A binder at this site must cover a broad, mostly hydrophobic stretch of helices while accommodating the polar groups within it and the charges around its rim. The target is a GST C-terminal domain-containing protein from Brassicaceae. All structures and binding outcomes here are computational predictions, and none comes from an experiment.

Target sequence: MQWFPALRAAAITKSEDAKAKGMEEVEEGLLRLEEAFVALSKGKPFFGGEDIGLMDICFGSFLVLLKAREKLKGEKLLDESKTPSLCKWADEYLSDDTVKNVVPNVDKIAEFIGELEVKGQS

Starting binder, an 86-residue miniprotein with three helices: KKKKKDDDDDDDDDEEFENLEEYLRYVLKQFKKLVKKEKNKKVRRKLERLFRRVSTAITNFAQNGGSDSALMDAIELILELAEVLQ

Predicted complex (target, then binder):
Amino acid sequence: MQWFPALRAAAITKSEDAKAKGMEEVEEGLLRLEEAFVALSKGKPFFGGEDIGLMDICFGSFLVLLKAREKLKGEKLLDESKTPSLCKWADEYLSDDTVKNVVPNVDKIAEFIGELEVKGQS
Amino acid sequence: KKKKKDDDDDDDDDEEFENLEEYLRYVLKQFKKLVKKEKNKKVRRKLERLFRRVSTAITNFAQNGGSDSALMDAIELILELAEVLQ
Repeated sequence: MQWFPALRAAAITKSEDAKAKGMEEVEEGLLRLEEAFVALSKGKPFFGGEDIGLMDICFGSFLVLLKAREKLKGEKLLDESKTPSLCKWADEYLSDDTVKNVVPNVDKIAEFIGELEVKGQS
Repeated sequence: KKKKKDDDDDDDDDEEFENLEEYLRYVLKQFKKLVKKEKNKKVRRKLERLFRRVSTAITNFAQNGGSDSALMDAIELILELAEVLQ
């Protein structure tokens, strides 16, 4: 059984196709979240309606890192042509008086992550 | 030998990590508060179970730099939350 662990590890690490499909799944998930926003917000600024609720807090926790990744890689995960309501929501959430006092700077987070990825200097 | 430094730039970087960590702590605290306001006991129990999974996913996402897998896991949890709240 000596080869079995190595074979399993190789199958896990050789997921270039899975990486490409992962981005497709991310896009589909964001489209489903767009539908959920429309249904839950009922024309209001947030998932919670007039005020930030559970969905806003939950998705907002990932939003900063998601936007930092967009800047770093030049990707559009929140694409206005596909998820316009989520794009507007992201702006509303990050501009909220309570949130903006605690949210870190997205540009600086993206810069820092980019420096870490170039850190072949160890 | 390490790049340990007395520069203000290093302090700024450390401060931004601390700001990110503070933000994520704030988010989890607010999530917990909002869960406690849910009066439907069945919904509240579902949210309490989701809270632990959300907390784990947030930590994993922050530590792993937003890999596609971690991002998809987070989206699935958010979608599950949406189903509970509908």

Each mutant is built from the working design, the best binder up to that point, and is compared with it. Substitutions always refer to the binder.

## Mutant 1: N19W/F61M/G66D

Binder Asn19 grazes target Val102 and Pro104, binder Phe61 rests on target Phe62 and Leu65, and binder Gly66 makes a backbone hydrogen bond to target Arg69. Were the binder to take on N19W/F61M/G66D, the predicted result would be essentially no change in binding.

The tryptophan reaches target Leu65, Pro104 and Ile109, and the methionine keeps the old ring's partners. The aspartate's backbone bonds to target Lys73, but its charge lies near target Glu117, so gains and costs may cancel. The starting binder remains the working design.

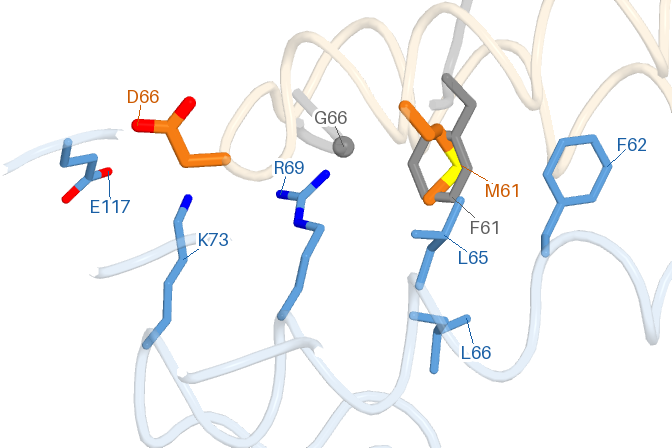
F61M and G66D near target Phe62, Leu65, Arg69, Lys73 and Glu117, with old side chains gray, new ones orange and target residues blue. The close-ups each come from a single predicted structure, whose polar contacts are dashed; the discussion ignores those that don't recur across predictions.

## Mutant 2: I58N

Ile58, in the binder's second helix, lies against target Ser61 and Phe62. The likely effect of I58N is that predicted binding gets stronger.

Asparagine keeps both neighbors and adds a hydrogen bond to the serine. Covering a hydroxyl without replacing its bonds to water is costly, so supplying a partner plausibly explains the gain. I58N joins the working design.

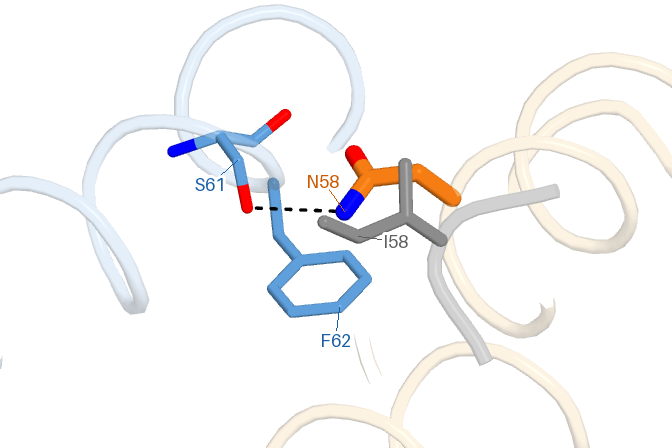
I58N beside target Ser61 and Phe62.

## Mutant 3: F17L/L20I/L79I

Binder Phe17 touches target Phe112, binder Leu20 meets target Leu65 and Ile109, and binder Leu79 meets target Arg32 and Leu33. The model suggests that F17L/L20I/L79I leaves affinity about where it was.

The new leucine keeps the ring's partner, binder Ile20 trades target Leu65 for Pro104, and binder Ile79 adds target Gly29. These conservative swaps probably bury a similar surface, and none is kept.

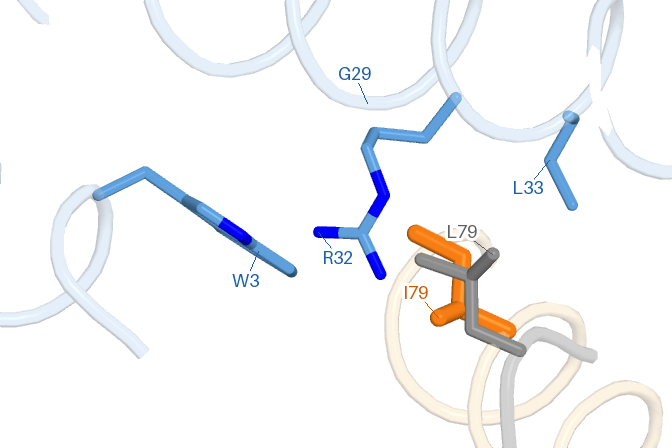
L79I near target Gly29, Arg32 and Leu33.

## Mutant 4: E16T/L71M/I78L

Binder Glu16 hydrogen-bonds to the backbone of target Asn105. In the binder's third helix, Leu71 touches target Val26, Leu66, Arg69 and Leu77, while binder Ile78 nestles among target Leu33, Met55, Cys58, Phe59 and Phe62. With E16T/L71M/I78L, the expected result is no real change in binding.

The threonine loses the hydrogen bond but reaches target Phe112, the methionine loses target Leu66, and the leucine fills the same pocket, which seems to accept either isomer. The working design stands.

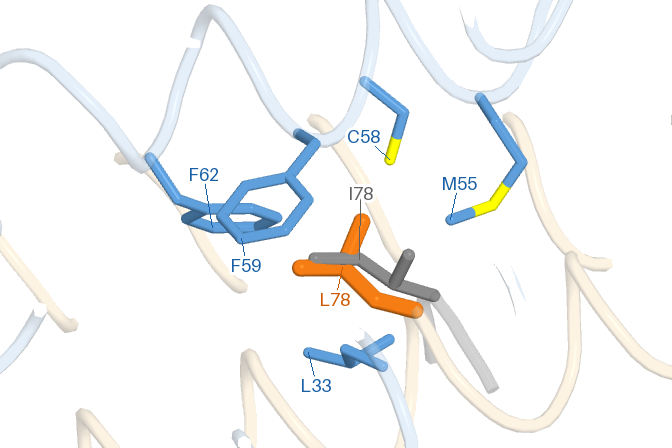
I78L among target Leu33, Met55, Cys58, Phe59 and Phe62.

## Mutant 5: L34Y/V35A/G66T/L71A

In the binder's first helix, Leu34 sits against target Gly53 and Leu54, the latter also brushed by binder Val35. Binder Gly66 and Leu71 both contact target Arg69. The likely effect of L34Y/V35A/G66T/L71A is that computed binding gets weaker.

The tyrosine adds a hydrogen bond to the backbone of target Leu54, but the threonine loses the loop's bond and both alanines make little or no contact. Lost hydrophobic burial may contribute, though no substitution can be blamed individually.

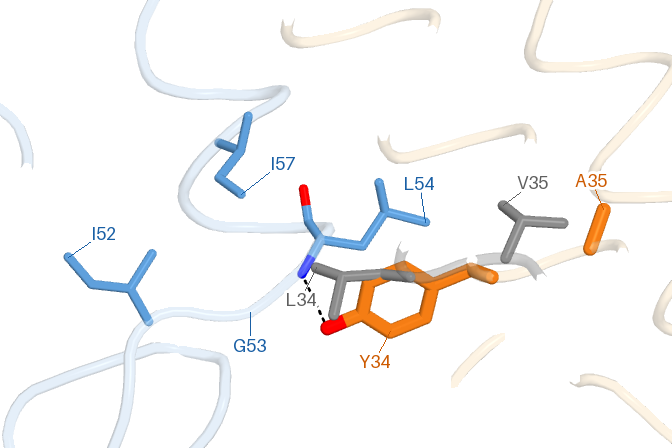
L34Y and V35A near target Gly53, Leu54 and Ile57.

## Mutant 6: L34F

Here binder Leu34, against target Gly53 and Leu54, changes alone. The model suggests that L34F leaves affinity lower than before.

The ring keeps both partners, but neighboring binder Phe31 loses target Ile57. The extra bulk may disturb how the helix settles, and the leucine stays.

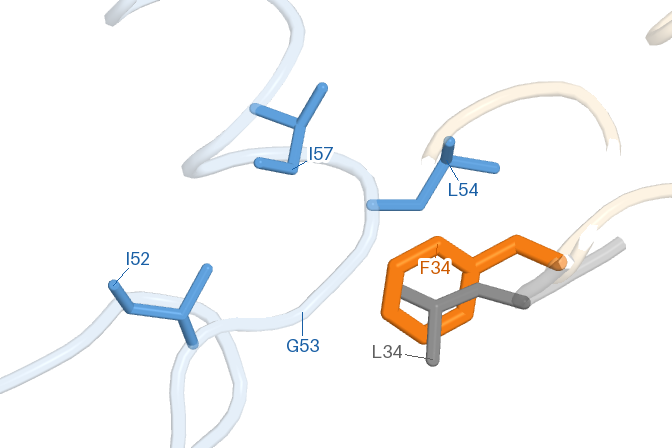
L34F beside target Gly53, Leu54 and Ile57.

## Mutant 7: L24Y/Y26G/Q30L/L81Y

Binder Leu24 touches target Ser61, binder Tyr26 covers target Thr98 and Val102, and binder Gln30 meets target Ile57. Binder Leu81 lies on target Leu54, Met55 and Cys58. Were the binder to take on L24Y/Y26G/Q30L/L81Y, the predicted result would be a large loss of binding.

The new tyrosines and leucine retain the old partners, and binder Tyr24 even bonds to the serine's backbone, but the glycine makes no lasting contact. Glycine both removes a ring and tends to destabilize helices, making it a suspect, although crowding by the tyrosines is also possible.

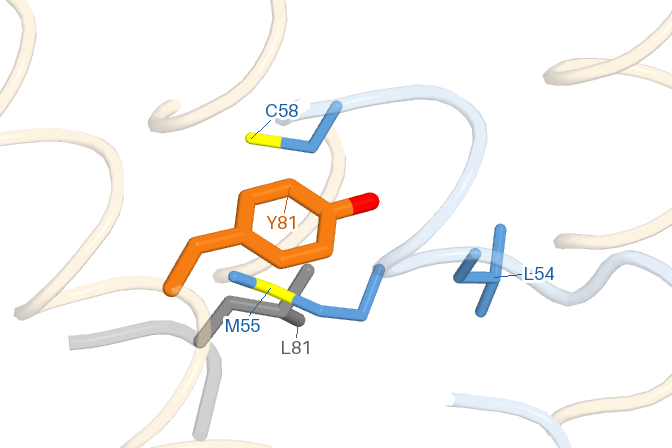
L81Y against target Leu54, Met55 and Cys58.

## Mutant 8: L34R

Binder Leu34 again gives up its place on target Gly53 and Leu54, now to a charged residue. The expected effect of L34R is that binding gets weaker.

Arginine touches only target Leu54, and binder Phe31 again loses target Ile57. A compact aliphatic side chain seems to fit here better than a longer or bulkier one.

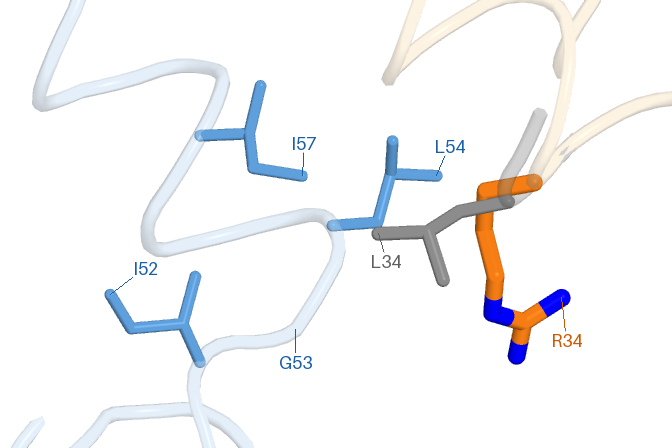
L34R near target Gly53, Leu54 and Ile57.

## Mutant 9: Q63L

Gln63, in the binder's second helix, has no persistent contact with the target. The model suggests that Q63L leaves affinity roughly unchanged.

Leucine finds no partner either, so it presumably buries nothing new at the interface. It is not kept.

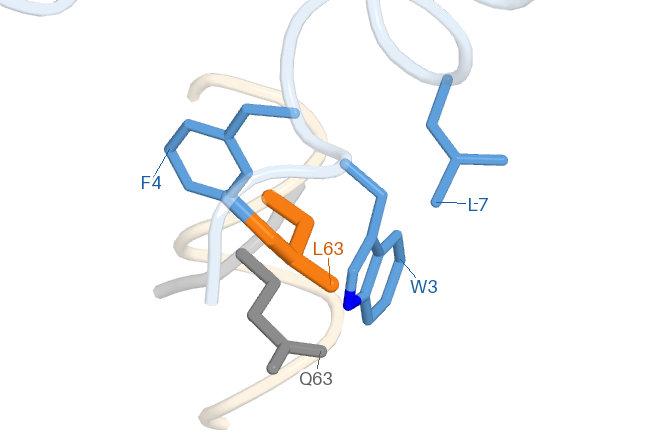
Q63L with target Trp3, Phe4 and Leu7.

## Mutant 10: E16P/L20R/V35L/Q86F

Binder Glu16 contacts target Asn105, Lys108 and Ile109, and binder Leu20 lies against target Leu65 and Ile109. Binder Val35 and Gln86 only skim target Leu54 and Leu40, respectively. With E16P/L20R/V35L/Q86F, the computed result is a severe loss of binding.

The proline exchanges the glutamate's partners for target Phe112, and the arginine loses target Ile109. The leucine stays marginal, while the phenylalanine settles on target Leu40. A helix-breaking proline and a charge in nonpolar surroundings are both plausible causes.

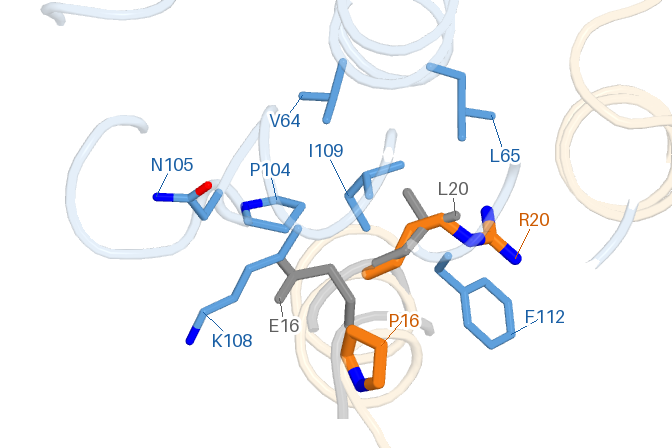
E16P and L20R near target Leu65, Asn105, Lys108, Ile109 and Phe112.

## Mutant 11: E16D/A57L/D68K

Binder Glu16 bonds to the backbone of target Asn105, binder Ala57 touches target Phe62, and binder Asp68 forms a salt bridge with target Arg69. The likely effect of E16D/A57L/D68K is that modelled binding gets neither stronger nor weaker.

The new aspartate touches only target Lys108, the leucine stays on target Phe62, and the lysine lies against target Gly22 and Met23. New packing may offset the lost polar bonds. The working design is unchanged.

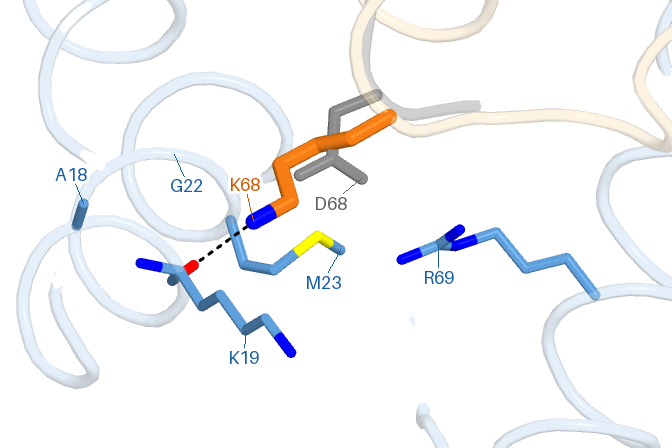
D68K near target Gly22, Met23 and Arg69.

## Mutant 12: D68L

Binder Asp68, which pairs with target Arg69 from the third helix, now changes alone. The model suggests that D68L leaves affinity about where it was.

Leucine cannot form the salt bridge but touches target Gly22, Met23, Val26 and Arg69. This looks like an even trade of charge pairing for nonpolar contact, and the mutant is set aside.

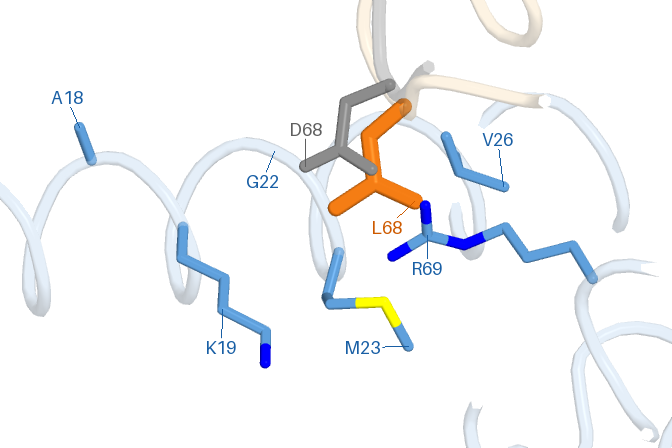
D68L among target Gly22, Met23, Val26 and Arg69.

## Mutant 13: Q30N/L34F/G66A

Binder Gln30 touches target Ile57, binder Leu34 meets target Gly53 and Leu54, and binder Gly66 bonds to target Arg69. Were the binder to take on Q30N/L34F/G66A, the predicted result would be a loss of binding.

All these contacts survive, and the new ring reaches target Ile57 as binder Phe31 loses it. Since L34F is unfavorable alone, it is the likeliest cause.

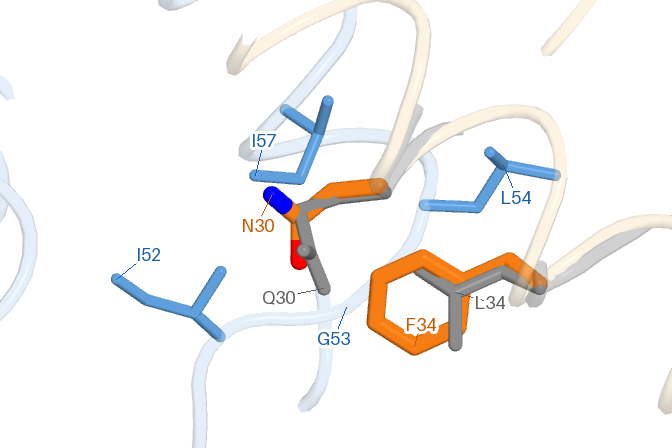
L34F and Q30N near target Gly53, Leu54 and Ile57, with the old binder laid onto the new pose.

## Mutant 14: D12E/A62V/D68L

Binder Asp12 and Ala62 only graze target Lys108 and Leu65, respectively, while binder Asp68 pairs with target Arg69. The expected effect of D12E/A62V/D68L is that binding gets stronger.

The glutamate has no stable partner, the valine rests on target Leu65, and the leucine covers target Gly22, Met23 and Arg69. Because D68L alone is neutral, gap filling by valine is an attractive explanation, but it is not tested separately. All three substitutions enter the working design.

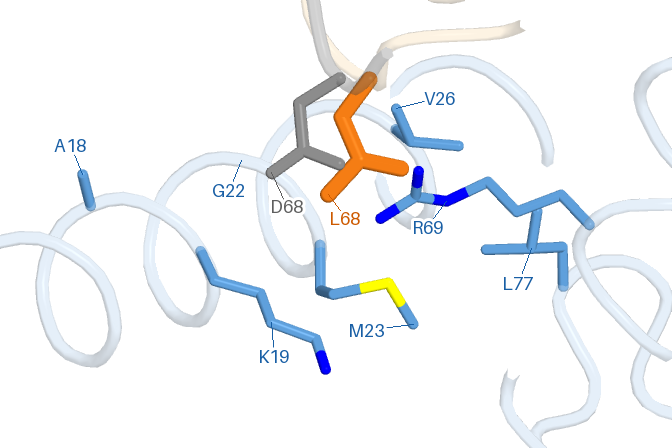
D68L beside target Gly22, Met23 and Arg69.

## Mutant 15: E16D/V27T/A74I/L79I

Binder Glu16, Val27 and Ala74 now touch target Lys108, Ser61 and Phe62, respectively, and binder Leu79 meets target Arg32 and Leu33. The model suggests that E16D/V27T/A74I/L79I leaves affinity higher than before.

Each position keeps its partners, and binder Ile79 adds target Gly29, so the contacts do not clearly explain the gain. Binder Ile74 may cover the target's ring more fully, and threonine may suit the nearby serine. All four are carried forward.

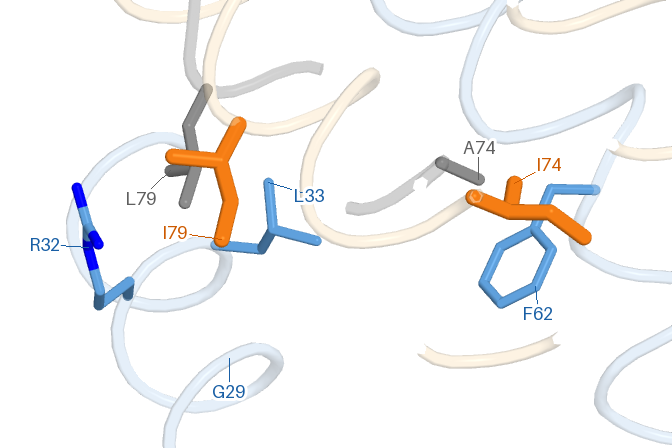
L79I and A74I with target Gly29, Arg32, Leu33 and Phe62.

## Mutant 16: F51L/V54S/M72A/E83I

Binder Phe51 and Val54 both touch target Cys58, binder Met72 lies on target Glu25 and Val26, and binder Glu83 forms a salt bridge with target Arg32. With F51L/V54S/M72A/E83I, the predicted result is a large loss of binding.

The leucine and serine lose touch with the target, while the alanine and isoleucine scarcely reach it. The losses probably add up across both helices, and the mutant is discarded.

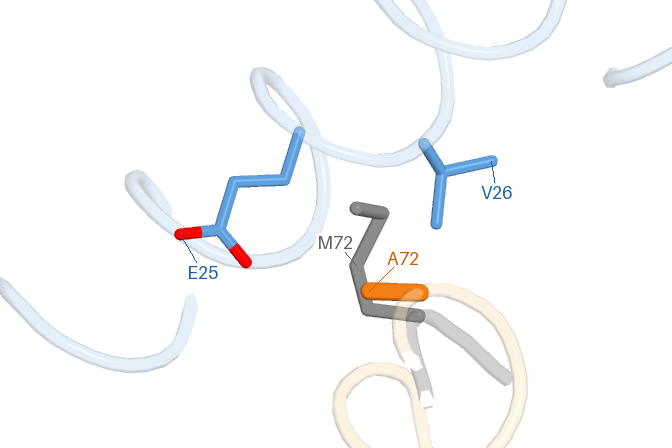
M72A beside target Glu25 and Val26.

## The resulting design

The best design is mutant 15, which carries D12E/E16D/V27T/I58N/A62V/D68L/A74I/L79I. It is predicted to bind far better than the starting binder, with a confidently modelled interface.

Final sequence: KKKKKDDDDDDEDDEDFENLEEYLRYTLKQFKKLVKKEKNKKVRRKLERLFRRVSTANTNFVQNGGSLSALMDIIELIIELAEVLQ

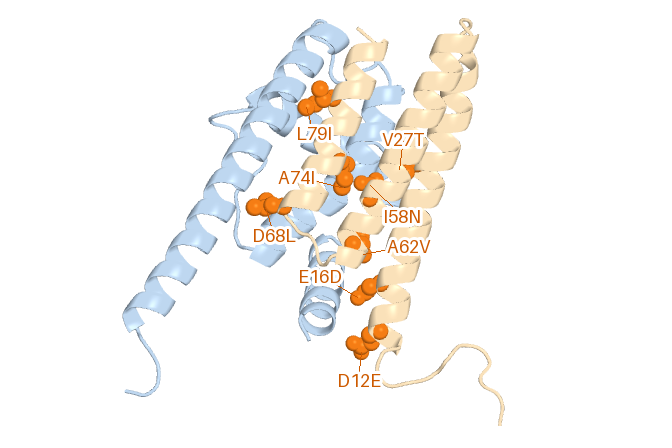
The whole final complex, with the target pale blue, the binder pale orange and side chains that differ from the start as orange spheres.

## What this target wants

The predictions favor broad nonpolar coverage with well-placed polar partners. The binder's third helix lays aliphatic Leu71, Ile74, Ile75, Ile78, Ile79, Leu81 and Leu85 across the surface around target Val26, Leu33, Met55 and Phe62. On the binder's other helices, hydrophobic Leu20, Phe61 and Val62 surround target Leu65, while binder Phe51 and Val54 cover target Cys58.

Within that surface, the predictions favor asparagine at binder position 58, hydrogen-bonded to target Ser61. Binder Tyr23, never varied, combines aromatic packing with bonds to target Tyr93 and the backbone of target Gly60. Binder position 34 does best with leucine among the residues tried, whereas position 68 accepts charged or nonpolar side chains.

The predictions disfavor rings or arginine at binder position 34. Combined substitutions also suggest avoiding proline or glycine in the first helix, a charge at position 20, and the joint loss of contacts at positions 51, 54, 72 and 83.